# Fitting a minibinder to the ATP synthase epsilon subunit

The surface our binder covers is a stretch of beta sheet, with exposed hydrophobic side chains in the middle and polar ones around the rim. It belongs to F0F1 ATP synthase subunit epsilon from Aeriscardovia sp.

Target sequence: MAAKTFDVTVASREKPLWQGKASQVQVPALGGGLAFLPGHASSFVLLSKGDLKINGEKDLAFSIEGGFASFEKNQMVIAVDSGEEEELKPKKA

Starting 63-residue minibinder: DDDDEERYAYYFAPDGRRYRLHARFEGDVARLVVEYEDDGRWHPLPSSETLPREIAERELPRQ

Predicted complex (target, then binder):
């Protein structure tokens, strides 16, 4: 699983948020936090208010107000009602 | 015969593509399908989900 990634699109009702490749995405699913990794089974989950965290070449996070996530064939679409990128220091360089 | 039986919410993606959540309410359940826009038409993604209606009404955006 090292080196493997999947495509991630983060959309919102107000504006586009982010698109890129990730090695892990953590979402605030209604039943509790979930993590998605390359090769994860097909899934559709609703999201609550909370933090969306993305790890990969860069680490980012968004504070979101709710939405849904769909994972299918190593492609993830996350659509949120609203979201703002959190200011996190980049770790790499 | 009523718009209350279906709900759409639209989302903007960075690649210029739009996505929408298509919710159909049938009695006490809601059936959800994600669709994407391509060349002026909407196409469903393979994944769908069925939820209790009360959860869908609470958690999904209203039109």
């Amino acid at each position: 699983m090292a080196a493997k990634t999947f495509d991630v699109t983060v959309a919102s009702r107000e504006k586009p948020l982010w698109q890129g490749k990730a090695s892990q995405v953590q979402v605030p699913a209604l039943g509790g936090g979930l993590a998605f990794l390359p090769g994860h089974a097909s899934s559709f989950v609703l999201l609550s208010k909370g933090d969306l965290k993305i790890n990969g070449e860069k680490d980012l996070a968004f504070s979101i107000e709710g939405g849904f996530a769909s994972f299918e064939k190593n492609q993830m679409v996350i659509a949120v009602d609203s979201g703002e990128e959190e200011e996190l220091k980049p770790k790499k360089a | 015969d009523d718009d209350d039986e279906e709900r759409y919410a639209y989302y903007f993606a960075p690649d210029g593509r739009r996505y929408r959540l298509h919710a159909r309410f049938e009695g006490d359940v809601a059936r959800l399908v994600v669709e994407y826009e391509d060349d002026g038409r909407w196409h469903p993604l393979p994944s769908s989900e069925t939820l209790p209606r009360e959860i869908a009404e609470r958690e999904l955006p209203r039109q």

All structures and binding effects here are computed, and confirming them would take experiments. Each step mutates the reference, meaning the best design so far. Residues belong to the binder unless marked as the target's.

## The central patch and the paired strand

Binder L21 touches target F44 and F68, L32 touches target F44, and Y10 grazes target R13. Do Y10W, L21W and L32M weaken or strengthen the association? They weaken it, in the prediction. The new side chains keep the same partners, so contacts alone don't explain the loss.

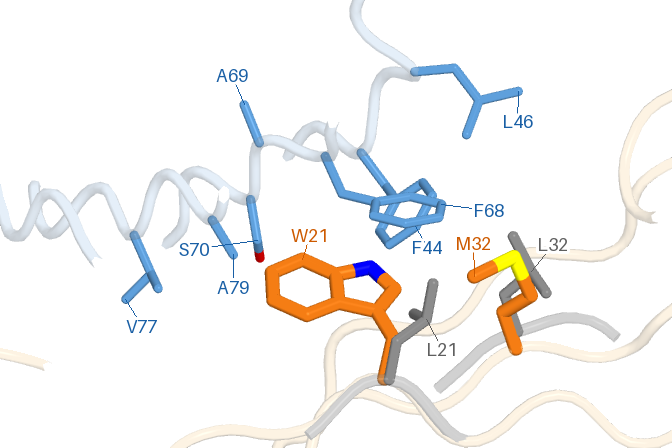
L21W and L32M near target F44 and F68, with old side chains gray, new ones orange and target residues blue. These views use one predicted model apiece and draw its polar contacts as dashes; the text goes by what most predictions agree on, which may be fewer bonds.

On the first strand, Y11 lies against target S12, R13, F68, A79 and V80, and F12 against target R13, K15 and P16. How does binding shift, if at all, with Y11F and F12L? Predicted binding stays about level. F11 keeps its neighbors. L12 loses target R13 and K15 but retains the backbone hydrogen bond to target S12, suggesting the ring is dispensable.

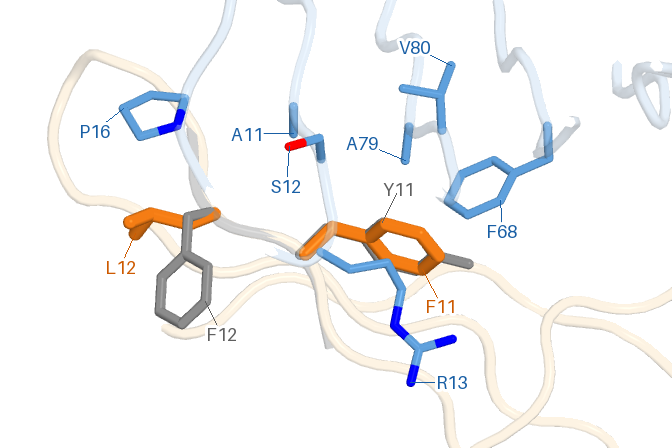
Y11F and F12L beside target S12, R13, P16 and F68.

Loop residue D15 only brushes target Q19. What does D15S, together with Y11F and F12L, do to the strength of the complex? Nothing notable is predicted. Serine makes equally marginal contact, which probably explains why adding it changes little.

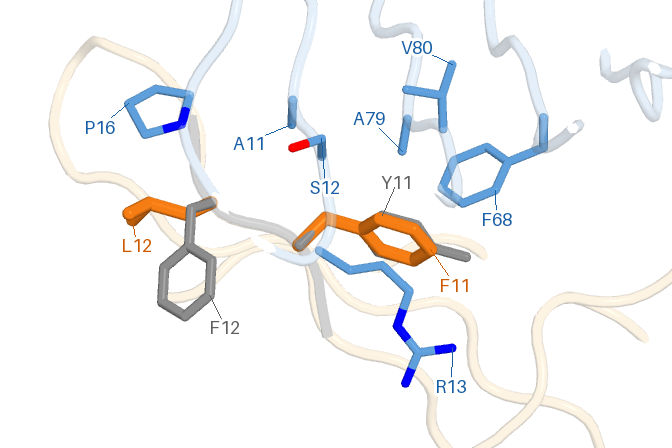
Y11F and F12L with target P16, F68, A79 and V80.

## The polar rim and the helix

Loop residue S47 hydrogen-bonds to target E72, helix residue E59 touches target L30, and D38 has no lasting contact. With D38E, S47D and E59Y, is binding tightened or loosened? Tightened, by the look of the model, and this becomes the reference.

Despite the like charge of target E72 nearby, D47 hydrogen-bonds to target S42 and the backbone of target S43. Y59 spreads over target L30, L46, L47 and G67, bonding to the backbone of target L47, while Y11 gains a hydrogen bond to target D81. Either D47 or Y59 could be responsible; E38 stays out of contact.

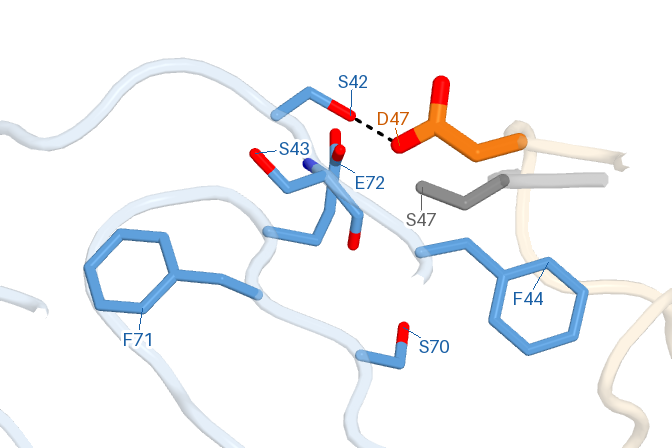
S47D among target S42, S43 and E72.

## The sheet and its edges

Loop residue P14 nestles against target P16, W18 and Q19, and V34, on the third strand, meets target F44 and F68. Do P14L and V34L reduce binding? Yes, predicted binding drops sharply. The binder can no longer be placed reliably. Lost proline rigidity or crowding at the center might be to blame.

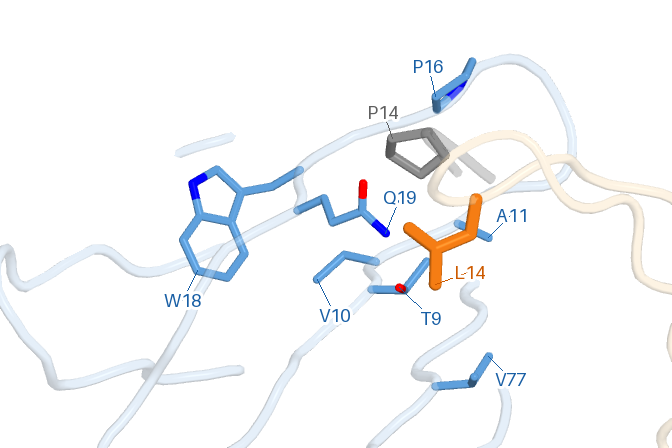
P14L, laid onto the reference's pose, near target P16, W18 and Q19.

Strand residue E49 shares target F44 with V34. Can a variant with V34R and E49A out-bind the reference? No, it is predicted to fall far short. R34 gains a hydrogen bond to target S70 and A49 still touches target F44, but D47 loses its rim bonds. A charge amid the aromatic rings is plausibly costly.

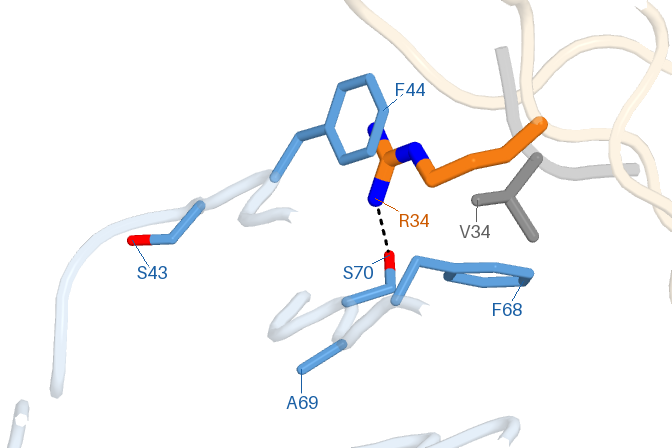
V34R beside target F44, F68 and S70.

On the first strand, A13 skims target T9, A11 and P16, while L21 covers the central phenylalanines and Y59 bonds to target L47. Do A13Y, L21I and Y59W weaken or strengthen the association? They greatly weaken it, as computed. No trustworthy arrangement emerges to show why, though tyrosine may be too large for alanine's place.

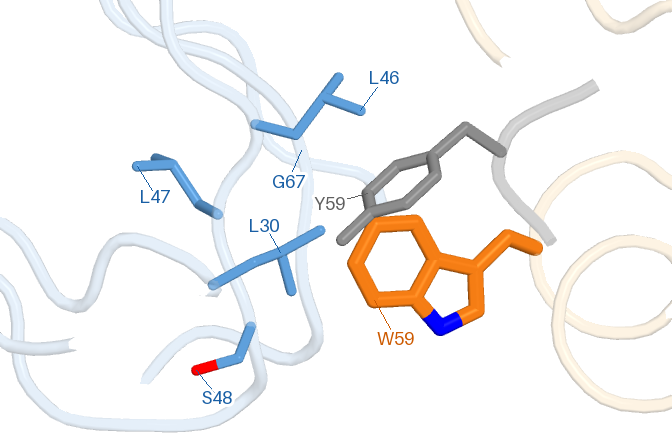
Y59W with target L30, L46 and L47.

F12 rests along target R13, K15 and P16, and Y59 covers the area around target L47. How does binding shift with F12M and Y59I? The prediction shifts downward. M12 keeps the same contacts as the tolerated leucine, whereas I59 loses its hydrogen bond and most of its packing, making it the likelier cause.

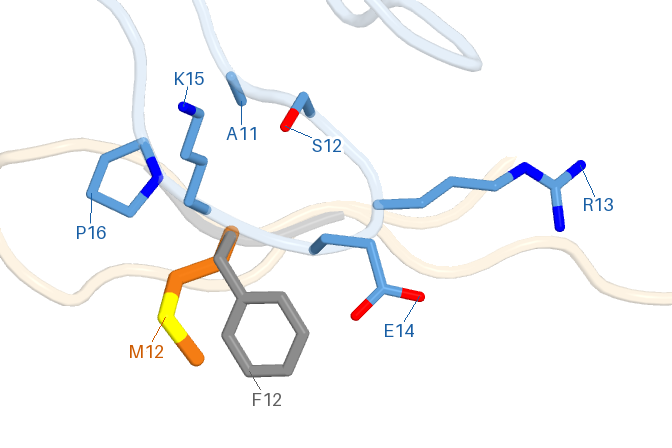
F12M alongside target S12, R13, K15 and P16.

Take those two positions again, plus D47, which bonds to target S42 and S43. What do F12L, D47T and Y59R do to the strength of the complex? Nothing notable, by the computed estimate, so the reference stays. T47 hydrogen-bonds to target S70, R59 preserves the bond to target L47, and D15 picks up bonds to target Q19. These may offset the lost contacts.

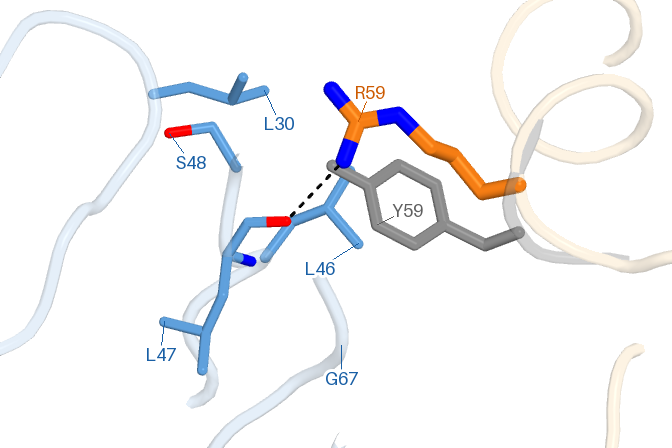
Y59R near target L30, L46 and L47.

Loop residue L45 hardly reaches target S70, and F12 still leans on target R13, K15 and P16. With F12L and L45K, is binding tightened or loosened? Tightened, according to the prediction, and both mutations carry forward. K45 lies against target S70 and forms a salt bridge with target E72. Since F12L appears in several ties, the charge pair is the likelier explanation, though it is not tested alone.

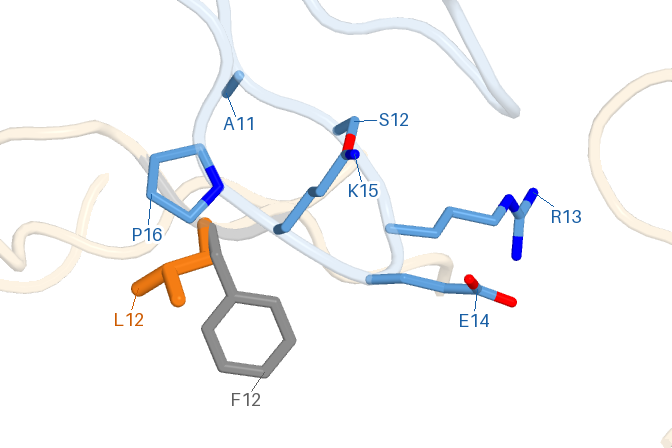
F12L next to target S12, K15 and P16.

## Around the target's phenylalanines

Y11 sits between target R13, F68 and their neighbors, L12 meets target P16, and Y19, on the second strand, touches target V77. Do Y11D, L12Q and Y19L reduce binding? Yes, a large reduction is predicted, leaving no dependable pose. Removing two rings and adding polar groups probably strips away needed hydrophobic contact.

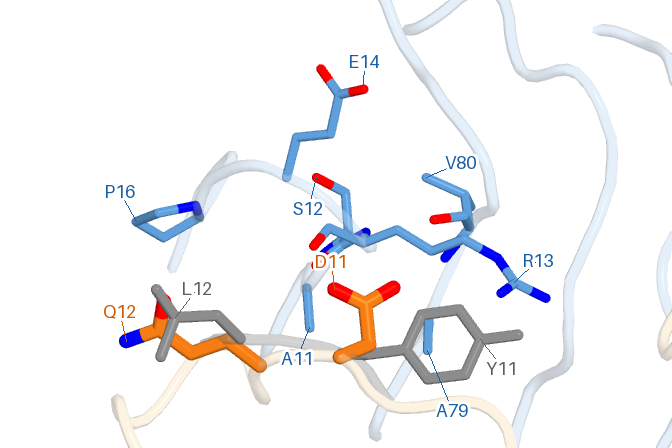
Y11D and L12Q, laid onto the reference's pose, near target S12, R13, P16 and A79.

E49 touches target F44, while Y59 contacts target R13, L46 and L47. Can a variant with E49Y and Y59L out-bind the reference? No, its predicted binding is far weaker. The binder settles differently, with Y49 against target R13, F68 and D81, and L59 against target F68, A69 and V77. Added bulk or the missing bond to target L47 may dislodge it.

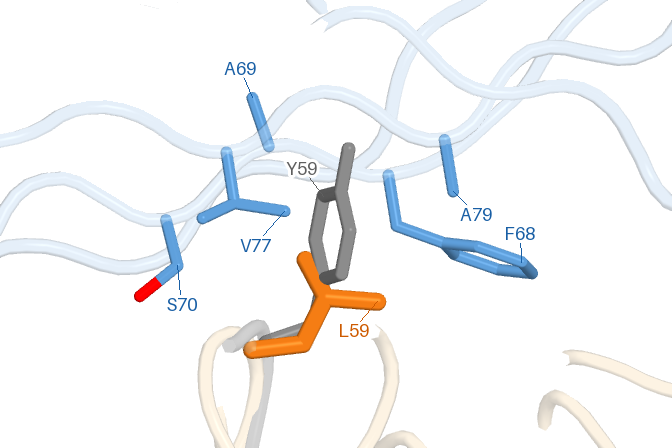
Y59L, with the old binder laid onto the new pose, near target F68, A69, S70 and V77.

L21 spans target F44 and F68, D47 bonds to target S42 and S43, and E49 leans on target F44. Do L21D, D47E and E49H weaken or strengthen the association? They weaken it severely in the model. H49 keeps its partner, but D21 loses target F44, and E47 gives up its bonds while sitting near target E72. Both carboxylates look poorly placed: one on a greasy surface, the other beside a like charge.

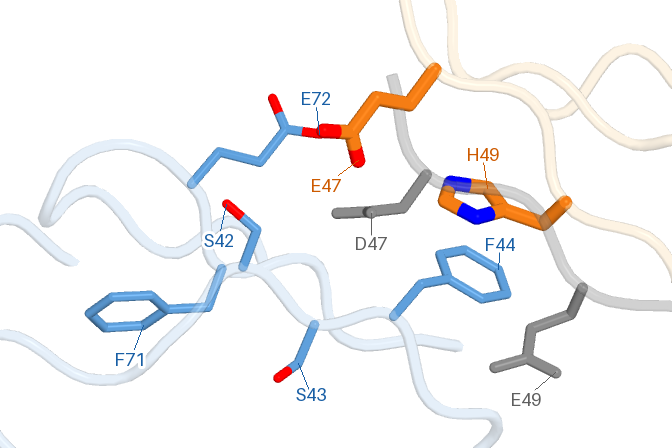
D47E and E49H near target S42, S43, F44 and E72.

While L21 presses on both phenylalanines, S48 only grazes target F44, as I55 does target L30. How does binding shift with L21G, S48T and I55V? It is predicted to shift downward. T48 and V55 remain peripheral, and G21 scarcely reaches target F68, probably leaving a gap in the center.

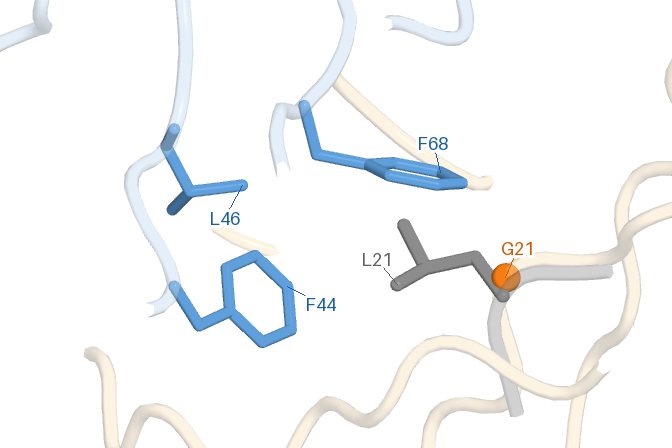
L21G opposite target F44, L46 and F68.

D1 makes no stable contact, Y11 hydrogen-bonds to target D81, and E49 lies on target F44. What do D1S, Y11F and E49V do to the strength of the complex? They are predicted to strengthen it, and all three join the reference. F11 keeps the ring's packing without the hydrogen bond, and V49 touches both target F44 and L46. A compact, uncharged side chain plausibly suits that hydrophobic pair, although valine's contribution isn't isolated.

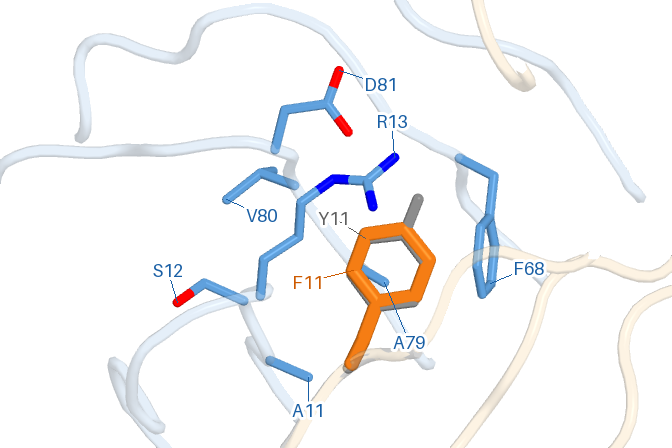
Y11F among target R13, F68, A79, V80 and D81.

Strand residue L51 contacts target L46, D15 brushes target Q19, and D2 has no regular partner. With D2P, D15S and L51V, is binding tightened or loosened? Seemingly neither, in the prediction, and the reference stands. V51 retreats from target L46 and V49 loses it too, so those contacts appear to have some slack.

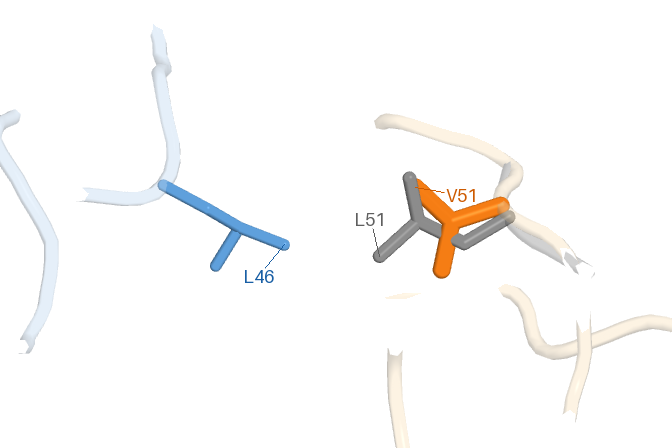
L51V beside target L46.

## What this surface asks of a binder

The best design carries D1S, Y11F, F12L, D38E, L45K, S47D, E49V and E59Y. It has a confidently modelled interface and is predicted to bind far better than the start.

Final sequence: SDDDEERYAYFLAPDGRRYRLHARFEGDVARLVVEYEEDGRWHPKPDSVTLPREIAERYLPRQ

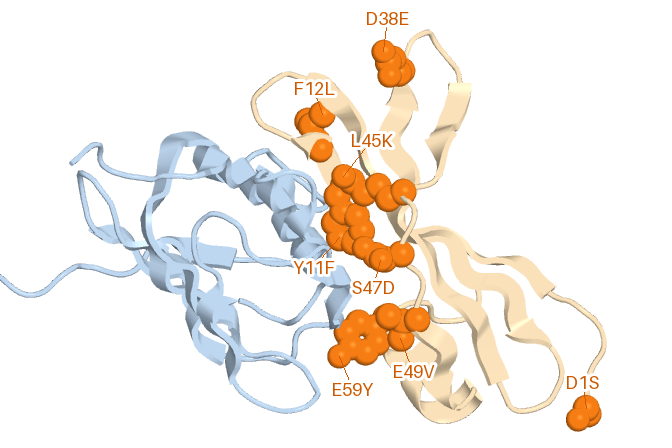
The whole final complex, with the target pale blue, the binder pale orange and side chains that differ from the start as orange spheres.

The predictions favor modest aliphatic side chains over target F44, L46 and F68, supplied by L21, L32, V34 and V49. Position 11 suits an aromatic ring, with or without a hydroxyl. Position 12 pairs with target S12 through its backbone, and leucine suffices there. P14 and Y19 cover the neighboring surface and seem worth keeping.

At the rim, they favor lysine at 45 facing target E72, a short hydrogen-bonding residue such as aspartate at 47, and a side chain at 59 that can both pack and bond to the backbone of target L47, such as tyrosine or perhaps arginine.

Although the mutations come in groups, the predictions point away from charge or extra bulk at 21 and 34, glycine at 21, an acid at 11, and purely aliphatic residues at 59.